User: Here is the chemical problem. The target offers a strip of greasy helix, edged by polar and charged residues and by a glycine-containing loop with exposed backbone. A binder has to cover the grease without leaving the polar groups unsatisfied. The target is the pyocin activator protein PrtN from Xanthomonadaceae, and the binder is an 81-residue helical miniprotein.
Target sequence: MTDPKTIETDSRTLFLLLAEFGTGYIPVDKCAHHFGMETEEAKRAAKRQALPVPTFRLGSQKSPWLISAEILAFYIDTKRKAAEDEWAKLRCSLRGGGVTIVEHHAKK
Starting binder sequence: SAASRAGSLGFTLRDLERVMLAIARMVRNGEISAEYARRLMQEAYAYFANSDNPRDRRIARRIMRKFMRRLRRVEAALAAQ

Co-folded model of the target and the binder:
């Protein structure tokens, strides 16, 4: 059984989202900037399931498109970790010279 | 820690209070259990438990007490249904 609490990434992102939005289900129009979109673009994408996270409504077509704060936090963390890895590679990708030296001796 | 707050967009005591309110709402709405809510709030609280600033530690403890009272009321209301 997978306990949501035991699926641990850094919970900090979830807490920041909860602090900012005050809800576990965030309207897409309030978080469109996380996807680099204008509000109307994000709402259209939500309707098509074209955002990188699932979207849903709890009611009729007047109700807002929503994203789970937990899923959004996981998505943000995944992108952040990928960016950190790339950033570190670029700094360590002195492999034309420095990476080889560090790798050769760090194995000891 | 104060270095984390000063160096980046950090998780603050104001944020912790907002998290408390959000978590309590999630329990009331049936999104999470009260037991999971306690653990989640404990994790959020832990960001301040080791703060170098004793005022921050005191404020965080106050927020945690408020959370426990609020959660107990939510639990009682749900059990009465």
């Amino acid at each position: 059984m997978t306990d949501p609490k035991t699926i641990e990434t850094d919970s900090r992102t979830l807490f920041l989202l909860l602090a900012e939005f005050g809800t576990g289900y965030i309207p897409v129009d309030k978080c469109a900037h996380h996807f680099g979109m204008e509000t109307e673009e994000a709402k259209r994408a939500a309707k098509r399931q074209a955002l990188p996270v699932p979207t849903f409504r709890l009611g009729s077509q007047k109700s807002p498109w929503l994203i789970s704060a937990e899923i959004l936090a996981f998505y943000i963390d995944t992108k952040r970790k990928a960016a950190e890895d790339e950033w570190a590679k670029l700094r360590c990708s002195l492999r034309g010279g420095g990476v080889t030296i560090v790798e050769h001796h760090a194995k000891k | 820690s104060a270095a984390s707050r000063a160096g980046s967009l950090g998780f603050t005591l104001r944020d912790l209070e907002r998290v408390m309110l959000a978590i309590a709402r999630m329990v009331r709405n049936g999104e999470i259990s009260a037991e999971y809510a306690r653990r989640l709030m404990q994790e959020a609280y832990a960001y301040f438990a080791n703060s170098d600033n004793p005022r921050d530690r005191r404020i965080a403890r106050r927020i945690m007490r408020k959370f426990m009272r609020r959660l107990r009321r939510v639990e009682a209301a749900l059990a009465a249904q």

Expert: One caution first: the structures and the binding outcomes discussed here are all computed, not measured. In the starting model, binder residues Phe11, Val19, Leu40, Glu43, Ala44 and Tyr47 gather around the target's Phe15. Arg25 hydrogen-bonds to the backbone of the target's Gly22, and Glu31 lies against its Tyr25.

User: Take Phe11Ile + Tyr36Lys. Phe11, in a loop, packs against the target's Phe15 and Leu16; Tyr36, on helix 3, rests on its Pro4. Which is predicted to bind more tightly, this variant or the parent sequence?

Expert: The parent sequence, by prediction, so neither mutation is kept. The variant has no reliable modelled pose, so there are no new contacts to explain the result, and the pair can't be separated.

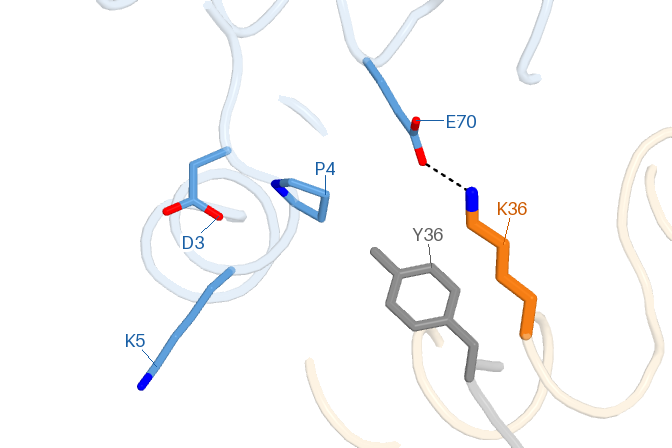
Tyr36Lys near target residues Asp3, Pro4, Lys5 and Glu70, with the old side chain gray, the new one orange and the target's residues blue. These views use one predicted model apiece and draw its polar contacts as dashes; the discussion ignores those that don't recur across predictions.

User: Next, Val19Thr + Glu31His + Tyr36Phe + Glu43Asp. Val19 packs on the target's Phe15 and Ala19, Glu31 on its Tyr25 and Tyr36 on its Pro4. Glu43 hydrogen-bonds to the target's Ser11 and packs on Phe15. Would these be expected to help or hurt?

Expert: Hurt, and badly, according to the prediction; the parent sequence stands. Again the model settles on no dependable pose. One plausible contributor is Asp43, whose shorter side chain may not reach Ser11 as Glu43 does, but four mutations share the result.

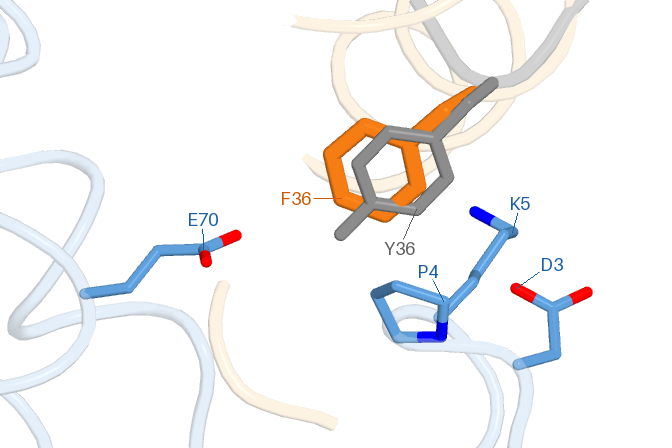
Tyr36Phe, laid onto the earlier design's pose, near target residues Asp3, Pro4, Lys5 and Glu70.

User: What about Phe11Met + Glu31Gln? The old residues touch the target's Phe15 and Leu16, and its Tyr25, respectively. Is the binder predicted to bind better with them?

Expert: Yes, better, and both mutations join the parent sequence. Met11 still packs on the target's Phe15 and Leu16, and Gln31 still packs on Tyr25. Elsewhere, the binder's Met26 now reaches the target's Leu18, and Leu40 reaches its Leu14. Perhaps flexible, greasy Met11 lets the neighbors settle, though the pair was changed together.

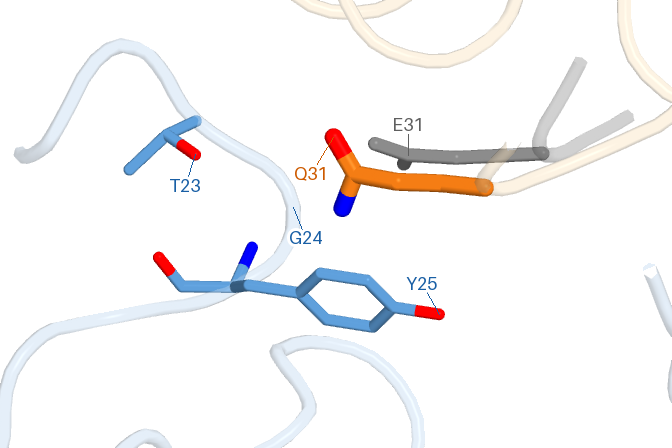
Glu31Gln near target residues Thr23, Gly24 and Tyr25.

User: Now Val19Tyr + Glu43Leu, both on helices. In the new parent sequence, Val19 packs on the target's Phe15, Leu18 and Ala19. Glu43 hydrogen-bonds to Ser11, both side chain and backbone, and packs on Ser11 and Phe15. Does this pair affect predicted binding?

Expert: It seems to: predicted binding weakens greatly, and the parent sequence is unchanged. No trustworthy pose emerges. Leu43 can't make side-chain hydrogen bonds to Ser11, which probably costs something; Tyr19, far bulkier than valine, may contribute too.

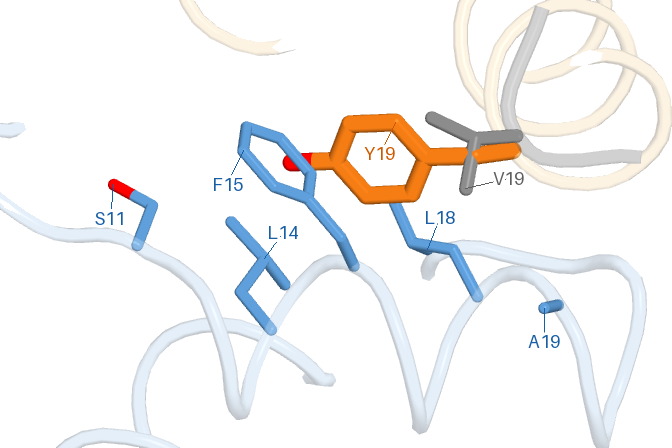
Val19Tyr, laid onto the earlier design's pose, near target residues Ser11, Leu14, Phe15, Leu18 and Ala19.

User: Compare Arg18Met + Glu43Gln with the parent sequence. Arg18 packs on the target's Ala19, and Glu43 has the Ser11 and Phe15 contacts you just heard. Which should bind more tightly?

Expert: The parent sequence is predicted to, so it stays. Met18 keeps its packing on the target's Ala19. Gln43 keeps Phe15 and the hydrogen bond to Ser11's side chain, but loses the one to Ser11's backbone. That lost bond is a likely reason, though Met18 can't be cleared.

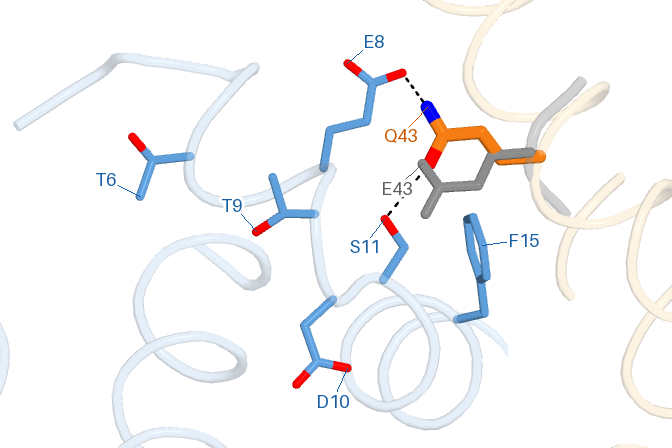
Glu43Gln near target residues Thr6, Glu8, Thr9, Asp10, Ser11 and Phe15.

User: Then Met11Phe + Gln31Glu + Ser33Asp + Val74Ile. The first two restore starting residues that touch the target's Phe15 and Leu16, and its Tyr25. Ser33 and Val74 have no lasting target contact. Help or hurt, by prediction?

Expert: Hurt; the parent sequence keeps Met11 and Gln31. Phe11 and Glu31 touch the same target residues as before, and positions 33 and 74 still touch nothing steadily. What disappears is the packing of the binder's Ala22 on the target's Leu18 and of Leu40 on its Leu14. The contacts don't say which mutation is responsible.

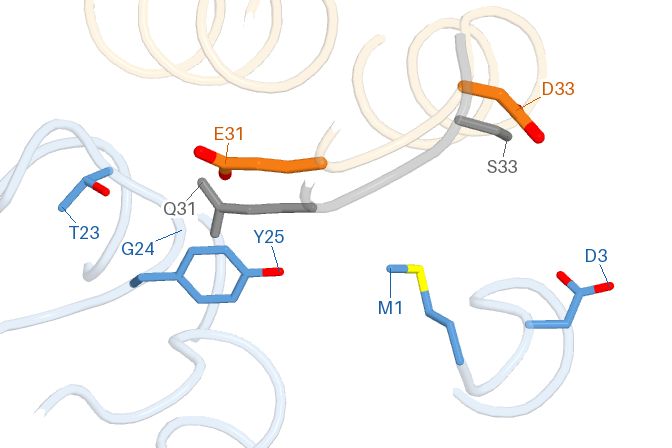
Gln31Glu and Ser33Asp near target residues Met1, Asp3, Thr23, Gly24 and Tyr25.

User: Consider Leu9Gly + Tyr36Lys. Loop residue Leu9 packs on the target's Arg12, and Tyr36 now hydrogen-bonds to its Glu70. Does the model expect better binding?

Expert: Yes, better, and both mutations are carried forward. Gly9 makes a hydrogen bond to the target's Arg12 through its own backbone, and Lys36 forms a salt bridge with Glu70. Opposite charges at position 36 probably help. Tyr36Lys was also in the weaker first variant, so its effect seems to depend on its company.

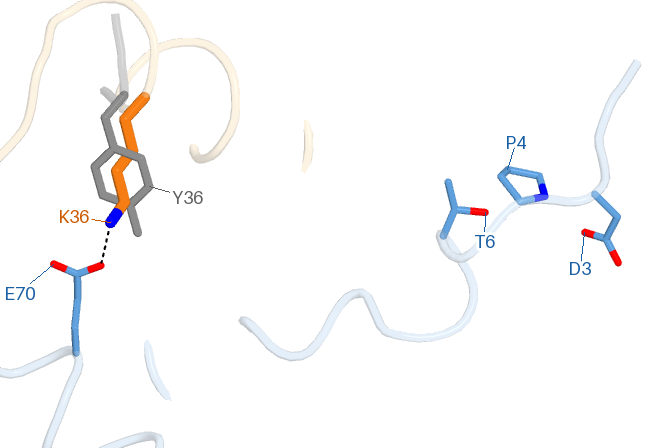
Tyr36Lys near target residues Asp3, Pro4, Thr6 and Glu70.

User: Now Arg18Thr + Arg25Glu + Met26Ile + Leu40Phe. On the target, Arg18 packs on Ala19, Arg25 hydrogen-bonds to Gly22's backbone, Met26 packs on Leu18 and Gly24, and Leu40 packs on Leu14 and Phe15. Does this set change predicted binding?

Expert: It seems to: binding is predicted to weaken greatly, so the parent sequence remains. The whole pose shifts. Thr18 still packs on the target's Ala19, but Glu25 touches nothing steadily, and Ile26 trades Leu18 for Thr23. Phe40 spreads over Ser11, Leu14, Phe15 and Leu18, while the binder's Glu43 and Tyr47 come off Phe15. The larger Phe40 may be crowding them out, but that is only one of four candidates.

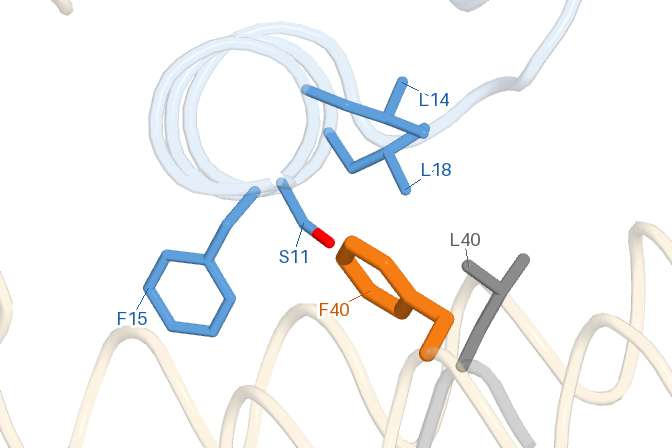
Leu40Phe near target residues Ser11, Leu14, Phe15 and Leu18.

User: How does Gly9Arg + Lys36Glu compare with the parent sequence? Gly9 has its backbone hydrogen bond to the target's Arg12, and Lys36 its salt bridge with Glu70. Which is the predicted tighter binder?

Expert: The parent sequence, which is retained. Arg9 only grazes the target's Arg12, and Glu36 has no steady contact. The binder's Arg18 does pick up a hydrogen bond to the backbone of the target's Glu20. Each mutation sets like charge near like, a probable reason for the loss.

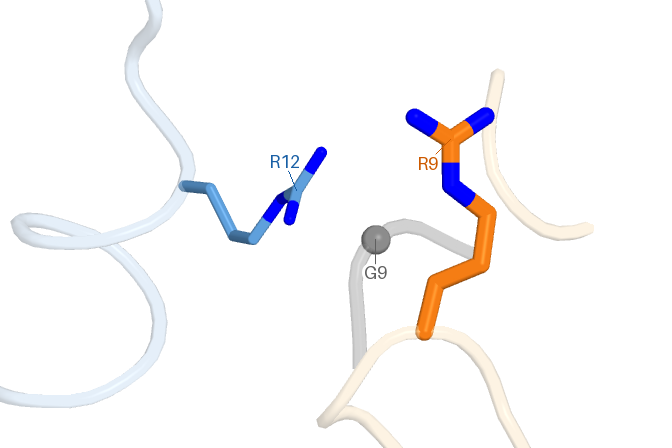
Gly9Arg near target residue Arg12.

User: Next, Asp15Gln + Ile23Leu + Asn29Arg + Gln31Glu. Asp15 packs on the target's Ala19, Ile23 just brushes its Leu18, and Asn29 touches nothing steadily. Gln31 packs on Gly24 and Tyr25 and hydrogen-bonds to Gly24's backbone. Expected to help or hurt?

Expert: Hurt, by a wide predicted margin; none are adopted. Gln15 holds Ala19, Leu23 packs more fully on Leu18, and Arg29 still touches nothing. Glu31 keeps Tyr25 but loses Gly24, including the hydrogen bond, which may be part of the cost. The binder's Met26 and Leu40 also lose the target's Leu18 and Leu14, while Tyr47 gains a hydrogen bond to Arg12's backbone.

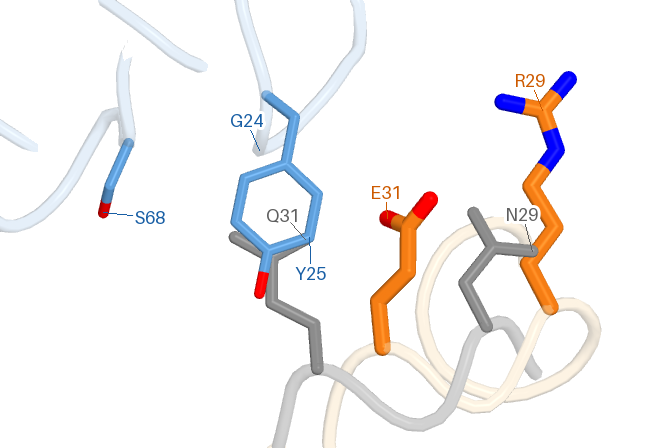
Gln31Glu and Asn29Arg near target residues Gly24, Tyr25 and Ser68.

User: Try two conservative-looking mutations, Arg18Lys + Leu40Ile. Arg18 packs on the target's Ala19, Leu40 on its Leu14 and Phe15. Is binding predicted to improve?

Expert: No, it is predicted to be far worse, and the parent sequence stands. Lys18 loses Ala19. Ile40 keeps both its partners, yet the pose shifts and the binder's Glu43 and Tyr47 leave Phe15. Ile23 gains packing on the target's Leu18. Leucine and isoleucine differ mainly in shape, so the fit here may be exacting, but the contacts don't fully explain so large a drop.

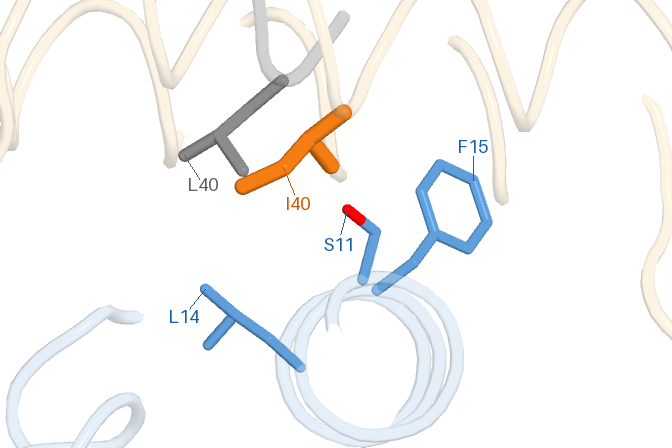
Leu40Ile near target residues Ser11, Leu14 and Phe15.

User: And Gly9Asp + Gln31Ile? Gly9 gives the backbone hydrogen bond to the target's Arg12; Gln31 bonds to Gly24's backbone and packs on Gly24 and Tyr25. Does the pair alter predicted binding?

Expert: It seems to: a large weakening is predicted, and the parent sequence is kept. Asp9 packs on Arg12 without the backbone hydrogen bond. Ile31 keeps only Tyr25; its greasy side chain can't hydrogen-bond to Gly24, a likely part of the loss. The binder's Met26 and Leu40 again lose the target's Leu18 and Leu14.

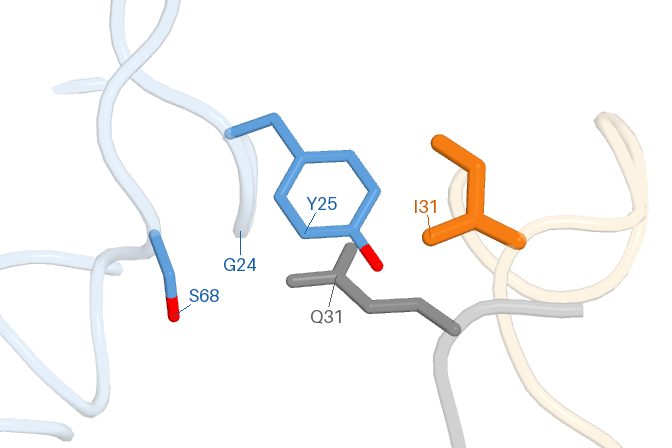
Gln31Ile near target residues Gly24, Tyr25 and Ser68.

User: Compare Ala2Leu + Ser4Asp + Ala44Leu + Phe67Tyr with the parent sequence. Only Ala44, on helix 3, touches the target, packing on Phe15. Which is predicted to bind more tightly?

Expert: The variant, and all four mutations enter the parent sequence. Leu44 still packs on the target's Phe15, and the other three positions still have no steady contact. Leucine offers more greasy surface than alanine, which may help, but the contacts can't show what the other three contribute.

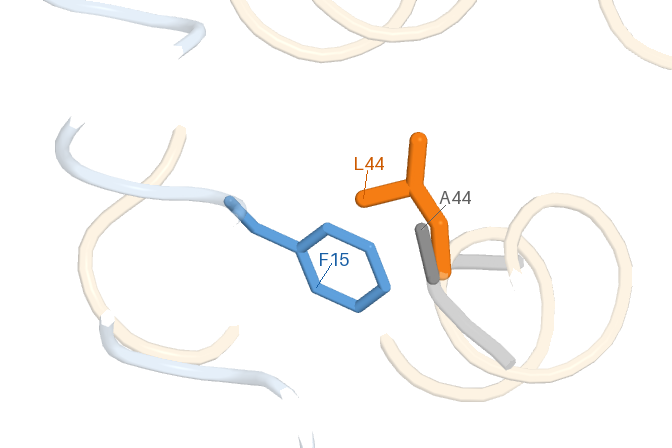
Ala44Leu near target residue Phe15.

User: Now Gly9Tyr + Met11Phe + Met26His + Tyr47Val. On the target, Gly9's backbone bonds to Arg12, Met11 packs on Phe15, Met26 on Leu18, Gly24 and Glu70, and Tyr47 on Arg12 and Phe15. Help or hurt, in the model's view?

Expert: Hurt, severely, by prediction; the parent sequence is untouched. With no pose worth trusting, new contacts can't be described. Polar His26 is probably a poorer match than methionine for the target's Leu18, but blame can't be divided among the four.

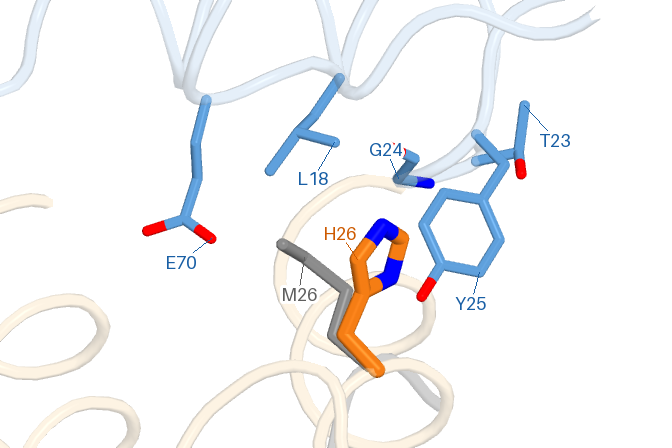
Met26His, laid onto the earlier design's pose, near target residues Leu18, Thr23, Gly24, Tyr25 and Glu70.

User: What of Ala22Ile + Ile32Leu + Leu44Tyr + Tyr47Glu? Ala22 packs on the target's Leu18, Ile32 skims its Glu70, Leu44 packs on Phe15, and Tyr47 on Arg12 and Phe15. Is the binder predicted to do better?

Expert: No, far worse, so the parent sequence carries on. The modelled pose is again unreliable. Glu47 puts a charge where an aromatic ring met the target's Phe15, a plausible cost among several.

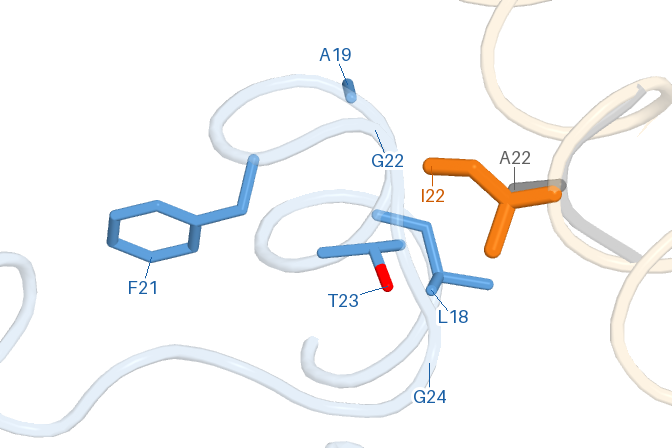
Ala22Ile, laid onto the earlier design's pose, near target residues Leu18, Ala19, Phe21, Gly22, Thr23 and Gly24.

User: Next, Met11Ile + Asp15Gln + Gln31Glu + Ala77Glu. Met11 packs on the target's Phe15, Asp15 on its Ala19, and Gln31 on Gly24 and Tyr25, with the hydrogen bond to Gly24's backbone. Ala77 touches nothing steadily. Does this affect predicted binding?

Expert: It seems to: predicted binding weakens, and the parent sequence is kept. Ile11 packs on Phe15 and adds Leu16, Gln15 keeps Ala19, and Glu77 still touches nothing. Glu31 keeps its packing but not its hydrogen bond to Gly24, the one contact lost and so a likely contributor.

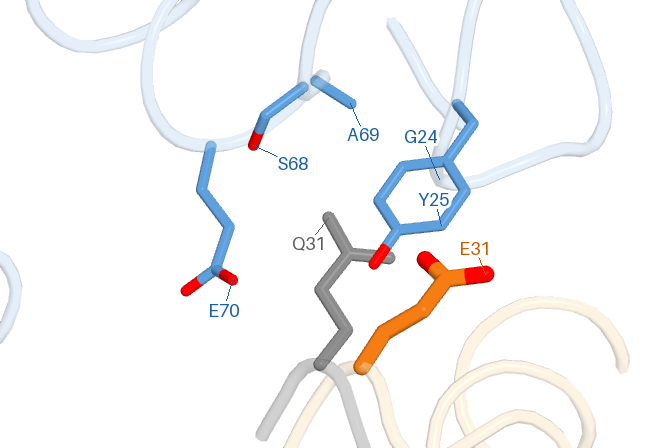
Gln31Glu near target residues Gly24, Tyr25, Ser68, Ala69 and Glu70.

User: Compare Ile23Val + Leu40Thr with the parent sequence. Ile23 lightly touches the target's Phe15 and Leu18, and Leu40 packs on Leu14 and Phe15. Which has the tighter predicted binding?

Expert: The parent sequence, by a large margin, and it stays. The variant yields no dependable pose. Thr40 is smaller and more polar than leucine, so it probably covers the target's Leu14 and Phe15 less well, though Val23 came with it.

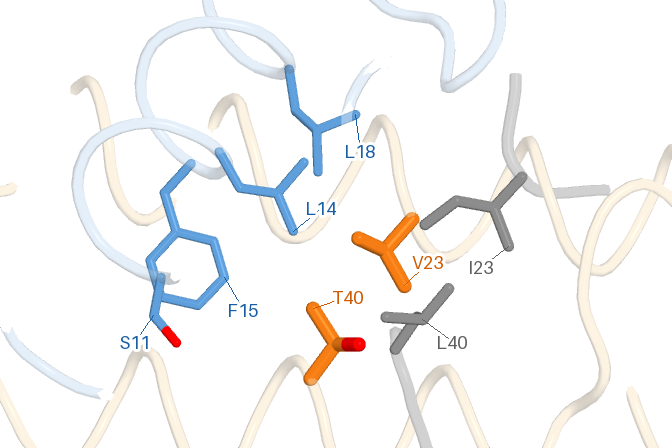
Leu40Thr and Ile23Val near target residues Ser11, Leu14, Phe15 and Leu18.

User: And Leu40Lys + Glu43His? Leu40 packs on the target's Leu14 and Phe15; Glu43 packs on Ser11 and Phe15 and hydrogen-bonds to Ser11's side chain and backbone. Expected to help or hurt?

Expert: Hurt, the prediction says, and the parent sequence remains. Lys40 gains a salt bridge with the target's Glu70 and keeps Leu14, but loses Phe15. His43 keeps Phe15 but loses both hydrogen bonds to Ser11. The binder's Ala22 gains packing on Gly22. The new salt bridge apparently doesn't repay those losses.

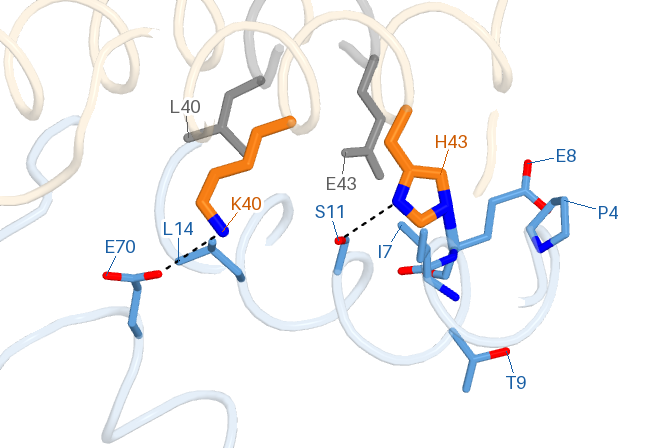
Glu43His and Leu40Lys near target residues Pro4, Ile7, Glu8, Thr9, Ser11, Leu14 and Glu70.

User: So which sequence comes out best overall?

Expert: The parent sequence as it now stands, predicted to bind far better than the start. It carries Ala2Leu, Ser4Asp, Leu9Gly, Phe11Met, Glu31Gln, Tyr36Lys, Ala44Leu and Phe67Tyr.
Final binder sequence: SLADRAGSGGMTLRDLERVMLAIARMVRNGQISAEKARRLMQELYAYFANSDNPRDRRIARRIMRKYMRRLRRVEAALAAQ

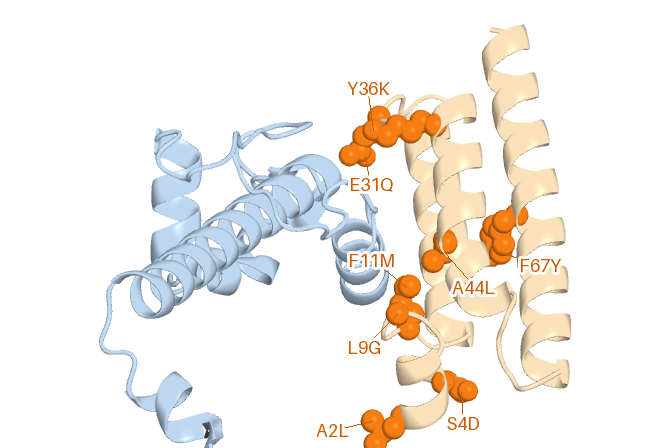
The whole final complex, with the target pale blue, the binder pale orange and the side chains that differ from the start shown as orange spheres.

User: What does this target want from a binder?

Expert: The predictions favor a snug greasy surface around the target's Phe15, Leu14 and Leu18: Met11, Val19, Met26, Leu40, Leu44 and Tyr47. Position 40 looks especially demanding, since phenylalanine, isoleucine, threonine and lysine all appear only in weaker variants. Small Ala22 and long Arg18 also belong to the favored set.

Around that core, polar groups need specific partners. Glu43 suits the target's Ser11; aspartate, glutamine, histidine and leucine all came in losing variants. Gln31 suits Gly24's backbone better than glutamate or isoleucine appears to. Lys36 can pair with Glu70, and Gly9 can offer its backbone to Arg12.

What the predictions advise against is polar or badly fitting side chains in the greasy core, like charges facing Arg12 or Glu70, and giving up the hydrogen bonds to Ser11 or Gly24 for a new contact elsewhere. Every variant combined mutations, so these are patterns across variants, not proven effects of single residues, and whether the final design really binds remains unknown.